The target was a DUF4232 domain-containing protein from Saccharopolyspora.

Target sequence: MTAKFRRIIVTTAVASATGLSALTAGSAVANPSDAPCTSDDINVTVTKDLAEPGEFEAFLIKYTAANPTTKCTLQGPPLKVGLYSESGPVPGVVVESDDSPGEPVIVEGSLFGISRISQRTTNPPNPVIPASVEFELPGVPDGQGAHEVAAWPAGEPIKGSAPYATPITQSAAD

Starting minibinder sequence: SIAERVRSSPEVQELWAALERGELDRLRDFARALRALPGITEFEFRDYFLSRVYILRHFLRRDARDR

Every structure and binding effect described here was predicted by computer rather than measured.

## Variant 1: positions 53 and 59

Versus the starting design, Val53Pro with Phe59Gly was predicted to bind far worse, with no reliable placement on the target. Both substitutions sat in the binder's fourth helix. Val53 had no steady target contact, but Phe59 had rested against the target's Phe56, Ser118 and Tyr164. Glycine removed that ring, and since proline and glycine both destabilize helices, the fold may also have suffered.

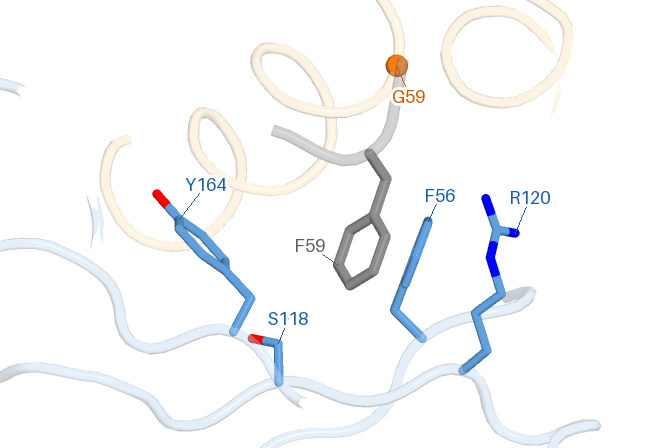
Phe59Gly is laid onto the earlier pose near target Phe56, Ser118 and Tyr164, with the old side chain gray, the new orange and target residues blue. The close-ups each come from a single predicted structure, whose polar contacts are dashed; the text goes by what most predictions agree on, which may be fewer bonds.

## Variant 2: positions 52, 57, 58 and 59

Arg52Phe, Arg57Phe, His58Phe and Phe59Met together were likely a major setback, leaving no credible model of the complex. In the fourth helix, binder Arg52 and Arg57 had formed salt bridges with target Glu52 and Asp98, while His58 had hydrogen-bonded to target Glu96. Phenylalanine could supply none of those bonds, and methionine removed the ring at 59. No single substitution could be blamed.

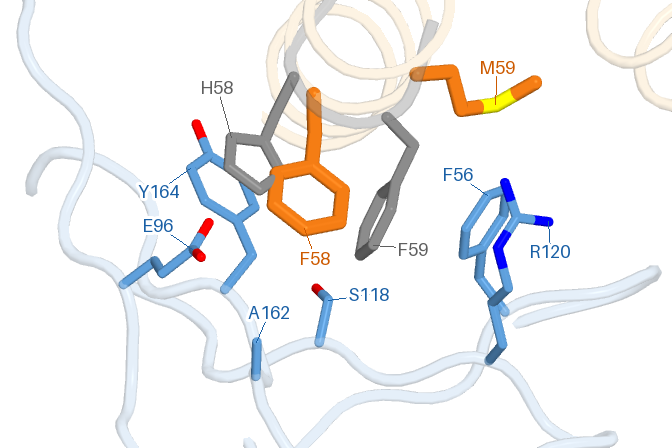
Phe59Met and His58Phe are laid onto the earlier pose near target Phe56, Glu96 and Tyr164.

## Variant 3: positions 27 and 57

The takeaway for Leu27Ile with Arg57Trp was that predicted binding held about steady. Position 57 traded its salt bridge with target Asp98 for contact with target Thr2 and Phe5, and Ile27, in the third helix, grazed target Ile8 and Thr12 as the binder repositioned. Gains and losses may have cancelled. The starting design remained the best design so far.

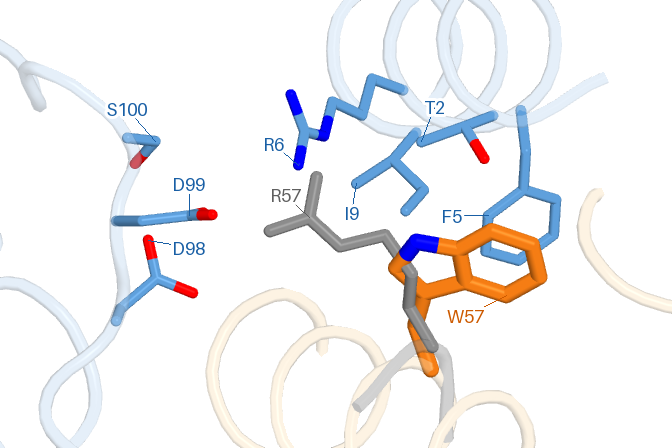
Arg57Trp is shown with target Thr2, Phe5 and Asp98.

## Variant 4: positions 46 and 54

The Arg46Lys, Tyr54Glu form of the binder was predicted to grip far less tightly and could not be docked convincingly. In the fourth helix, Arg46 had made no steady contact, whereas Tyr54 had lain against the target's Tyr164, Thr166 and Pro167. Glutamate put a charge where a broad ring had covered that loop, a plausible cause, though not one tested alone.

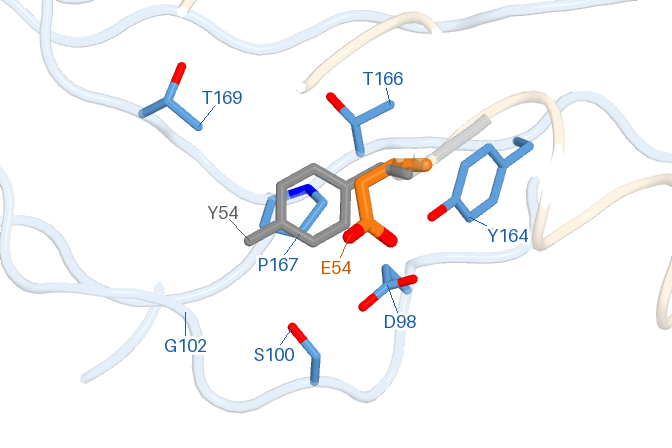
Tyr54Glu is shown with target Tyr164, Thr166 and Pro167.

## Variant 5: positions 6, 27, 28 and 63

Once Val6Ile, Leu27Met, Arg28Asp and Asp63Glu were in the sequence, predicted affinity was higher. The longer Glu63, late in the fourth helix, kept the salt bridge to target Arg120. In the first helix, position 6 exchanged contact with target Pro53 for a light touch on target Ala51, while positions 27 and 28 had no steady partners. Elsewhere, binder Arg52 gained a hydrogen bond to the backbone of target Ala51, and binder Phe59 reached target Gln119. The credit could not be divided, and all four were carried forward.

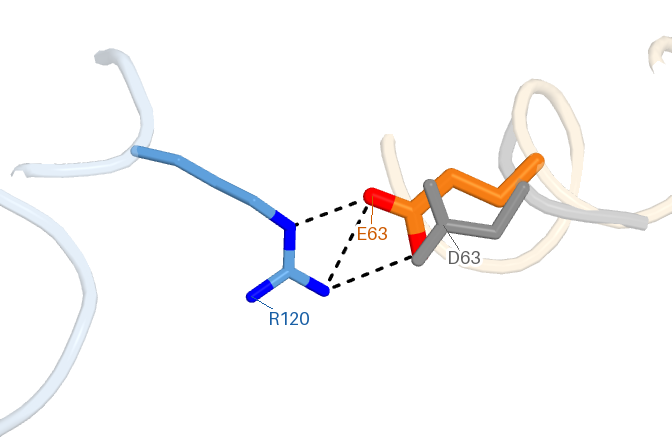
Asp63Glu is shown beside target Arg120, with the old binder laid onto the new pose.

## Variant 6: positions 35 and 47

Given Arg35Phe and Asp47Asn, modelled binding stayed about level. Position 35, in the third helix, had no steady contact either way. Asn47, in the fourth, still leaned on target Ile114, and replaced the salt bridge to target Arg116 with hydrogen bonds to that arginine and to target Thr169. A neutral polar group apparently sufficed here. Neither substitution was kept.

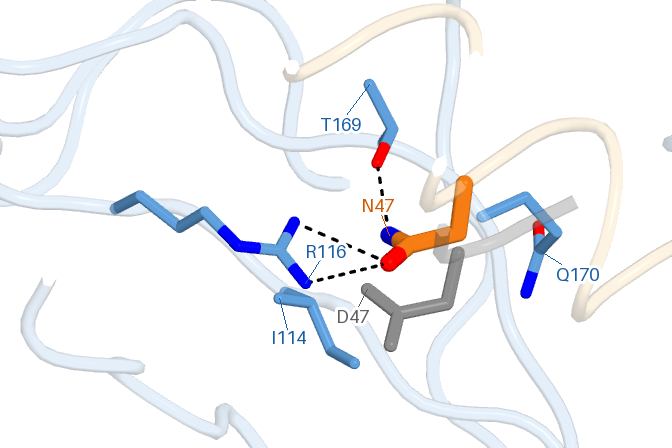
Asp47Asn is shown with target Ile114, Arg116 and Thr169.

## Variant 7: positions 43 and 51

Versus the best design so far, Phe43Val with Ser51Thr was predicted to bind worse. Thr51 preserved serine's hydrogen bond to target Arg116. Early in the same fourth helix, however, Phe43 had spanned the target's Leu111, Gln170, Ser171 and Ala172, and valine reached only Ser171 in an altered pose. The lost reach seemed the likelier cause.

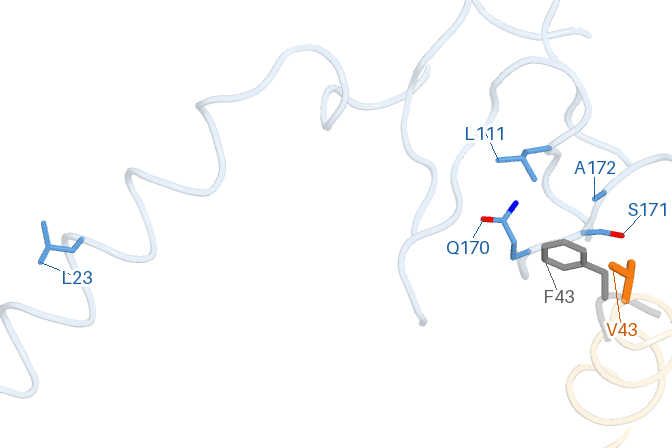
Phe43Val is shown with target Leu111, Gln170, Ser171 and Ala172.

## Variant 8: positions 46 and 54

Arg46Glu with Tyr54Val was likely a setback. In the best design so far, binder Arg46 had paired with target Glu103, and reversing the charge removed that salt bridge. Val54 retained target Tyr164 but lost Thr166 and Pro167, suggesting again that the large ring mattered. The binder also moved, and its first helix lost contacts with target Leu50 and Ala51.

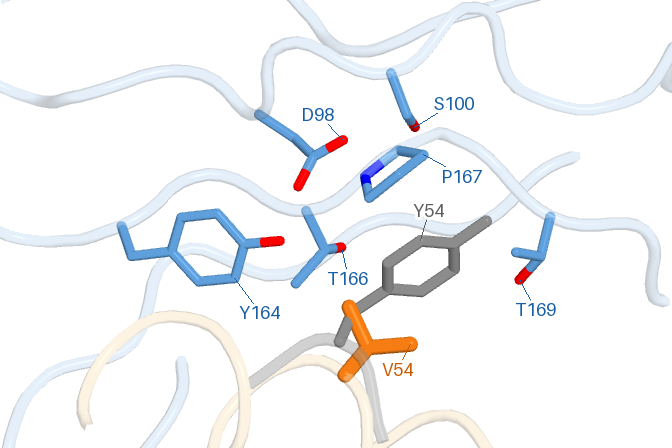
Tyr54Val is shown with target Tyr164, Thr166 and Pro167.

## Variant 9: positions 20 and 57

For Glu20Leu with Arg57Asp, the prediction was that binding improved. Leu20, in the second helix, gave up a hydrogen bond to the backbone of target Glu55 but stayed against Glu55 and Phe56. Removing a negative charge beside a target glutamate may have helped. Asp57 left target Asp98, instead touching target Met1 and Phe5 and hydrogen-bonding to the backbone of target Thr2. As with tryptophan earlier, the old salt bridge looked dispensable. Both substitutions were carried forward.

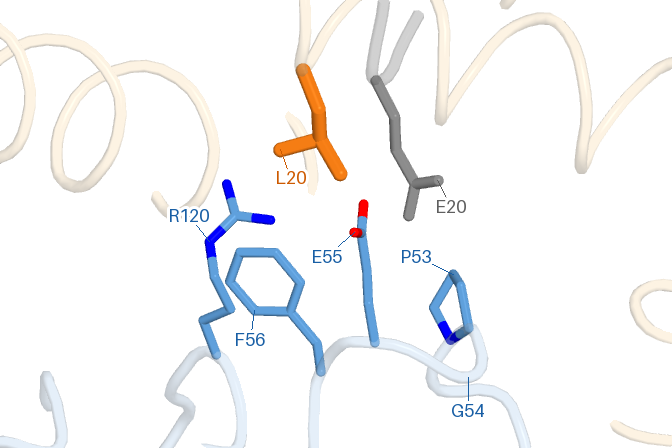
Glu20Leu is shown with target Gly54, Glu55 and Phe56.

## Variant 10: positions 16 and 43

The Trp16Glu, Phe43Ser form was expected to hold the target less tightly. Trp16, in the second helix, had rested on target Pro53, whereas glutamate only brushed target Phe56. Ser43 lost all of phenylalanine's contacts, with the target's Leu20, Gln170, Ser171 and Ala172, and the binder settled differently. Small or acidic replacements probably could not cover these surfaces as the rings had.

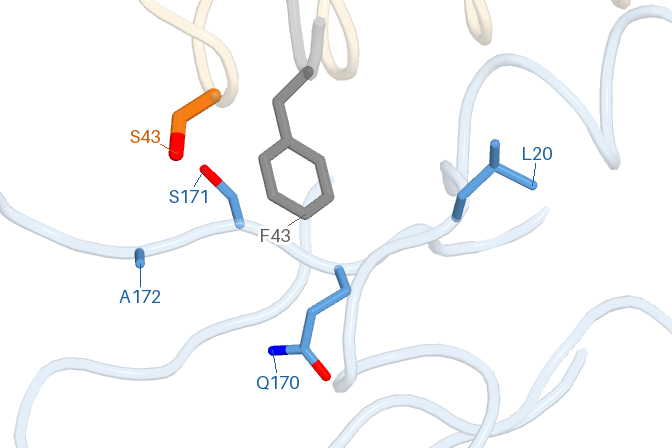
Phe43Ser is shown with target Leu20, Gln170, Ser171 and Ala172.

## Variant 11: positions 56 and 61

With Leu56Ser and Arg61Pro in place, computed affinity was far lower, and no dependable bound arrangement emerged. Binder Leu56 had touched target Phe5, and binder Arg61 target Met1. Serine offered little hydrophobic surface, and proline, which cannot donate a backbone hydrogen bond, may have disrupted the fourth helix.

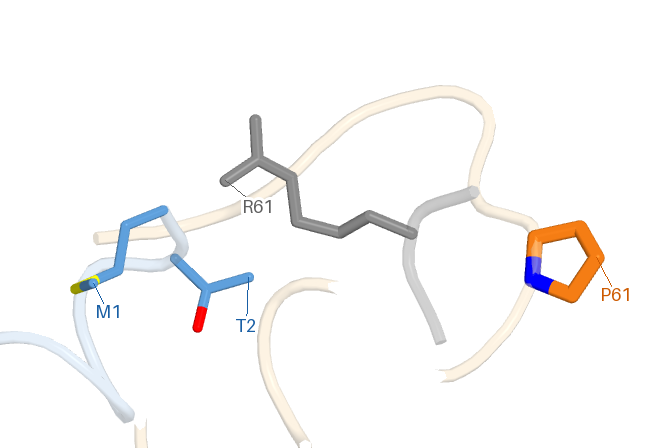
Arg61Pro is laid onto the earlier pose near target Met1 and Thr2.

## Variant 12: positions 16 and 43

Given Trp16Phe and Phe43Arg, predicted binding rose. Phe16 kept an aromatic ring on target Pro53 and added target Phe56. Arg43 gave up several contacts, but stayed against target Ala172 and formed a salt bridge with target Asp174, which suggested that a long side chain could serve here without a ring. As the binder shifted, its Gln13 met target Ala51 and its Ala17 met target Pro53. Both substitutions were carried forward, their separate contributions unknown.

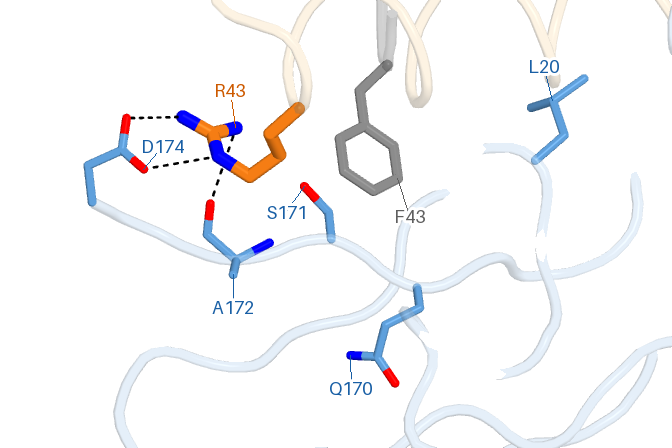
Phe43Arg is shown with target Ser171, Ala172 and Asp174.

## Variant 13: positions 2 and 46

Against the best design so far, Ile2Gln with Arg46Lys was predicted to bind worse. Position 2, in the first helix, had no steady target contact before or after, and Lys46 touched target Leu20 just as arginine had. These local contacts did not explain the result, although binder Arg7, Gln13 and Ala17 lost their hold on target Ala51 and Pro53.

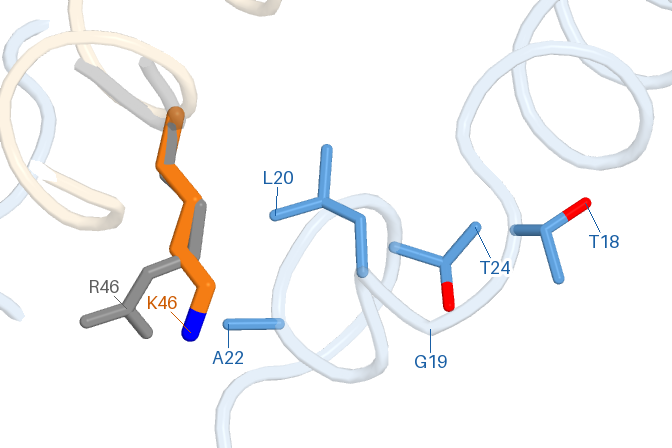
Arg46Lys is shown with target Thr18, Gly19 and Leu20.

## Variant 14: positions 4, 46, 49 and 60

Glu4Ala, Arg46Phe, Phe49Asp and Leu60Lys were likely a severe setback, and the modelling found no trustworthy binding position. Glu4, in the first helix, had no steady partner. In the fourth, Arg46 had touched target Leu20, Phe49 had covered target Ala13, Ala17 and Leu20, and Leu60 had met target Phe5 and Ile9. Placing charges at 49 and 60 against this hydrophobic stretch was a plausible, though unisolated, cause.

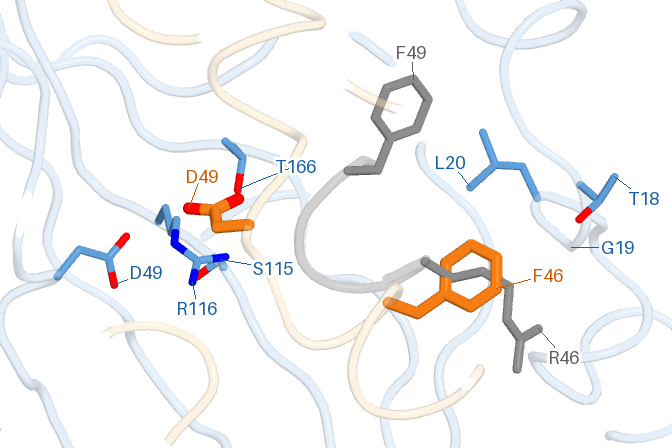
Arg46Phe and Phe49Asp are laid onto the earlier pose near target Thr18, Gly19 and Leu20.

## Variant 15: positions 42 and 43

The takeaway for Glu42Gln with Arg43Thr was that modelled binding deteriorated. Position 42, in the fourth helix, only skimmed target Thr18 in either form. Thr43 lost the salt bridge to target Asp174 and made just slight contact with target Ser171 and Ala172. Like valine and serine, threonine was probably too short.

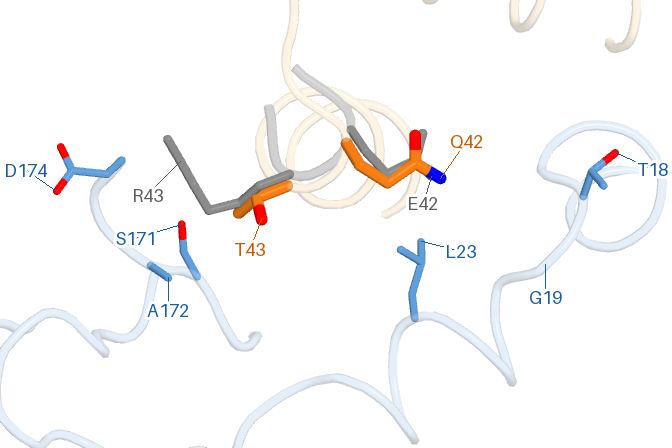
Arg43Thr and Glu42Gln are shown with target Thr18, Ser171, Ala172 and Asp174.

## What this target wanted from a binder

The best design overall was variant 12, predicted to bind far better than the start. It carried Val6Ile, Trp16Phe, Glu20Leu, Leu27Met, Arg28Asp, Phe43Arg, Arg57Asp and Asp63Glu.

Final sequence: SIAERIRSSPEVQELFAALLRGELDRMDDFARALRALPGITEREFRDYFLSRVYILDHFLRREARDR

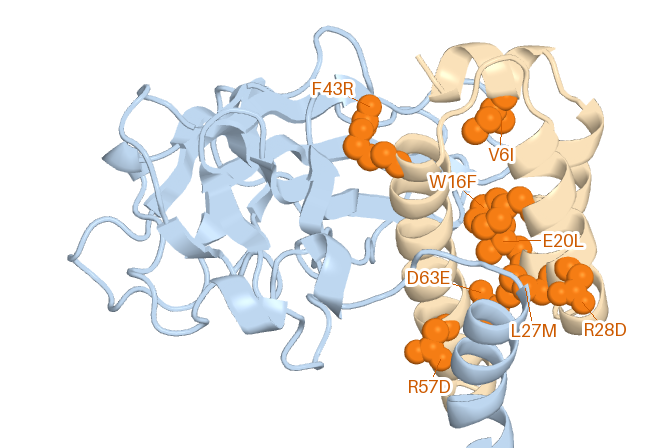
The final complex is shown with the target pale blue, the binder pale orange and side chains that differ from the start as orange spheres.

The predictions favored an intact fourth helix carrying most of the interface, although substitutions always came in groups, so each preference remained an inference. Aromatic rings suited binder positions 54 and 59, beside the target's 164–167 loop and Ser118. Hydrophobic Phe49 and Leu60 suited the target's N-terminal helix and the loop after it. From the second helix, Phe16 covered target Pro53 and Phe56, and uncharged Leu20 joined it at Phe56.

Among polar contacts, the models favored a long side chain at binder position 43, with arginine reaching target Asp174. The best design also paired binder Arg52 with target Asp49 and Glu52, binder Arg62 with target Glu96, and binder Glu63 with target Arg120, while binder Ser51 hydrogen-bonded to target Arg116. Positions 47 and 57 appeared more tolerant.

The predictions disfavored variants that put proline or glycine in the fourth helix, short side chains at 43, or charges at 16, 49, 54 or 60. Every variant that replaced binder Arg46 also fared worse, though its contacts did not fully explain why.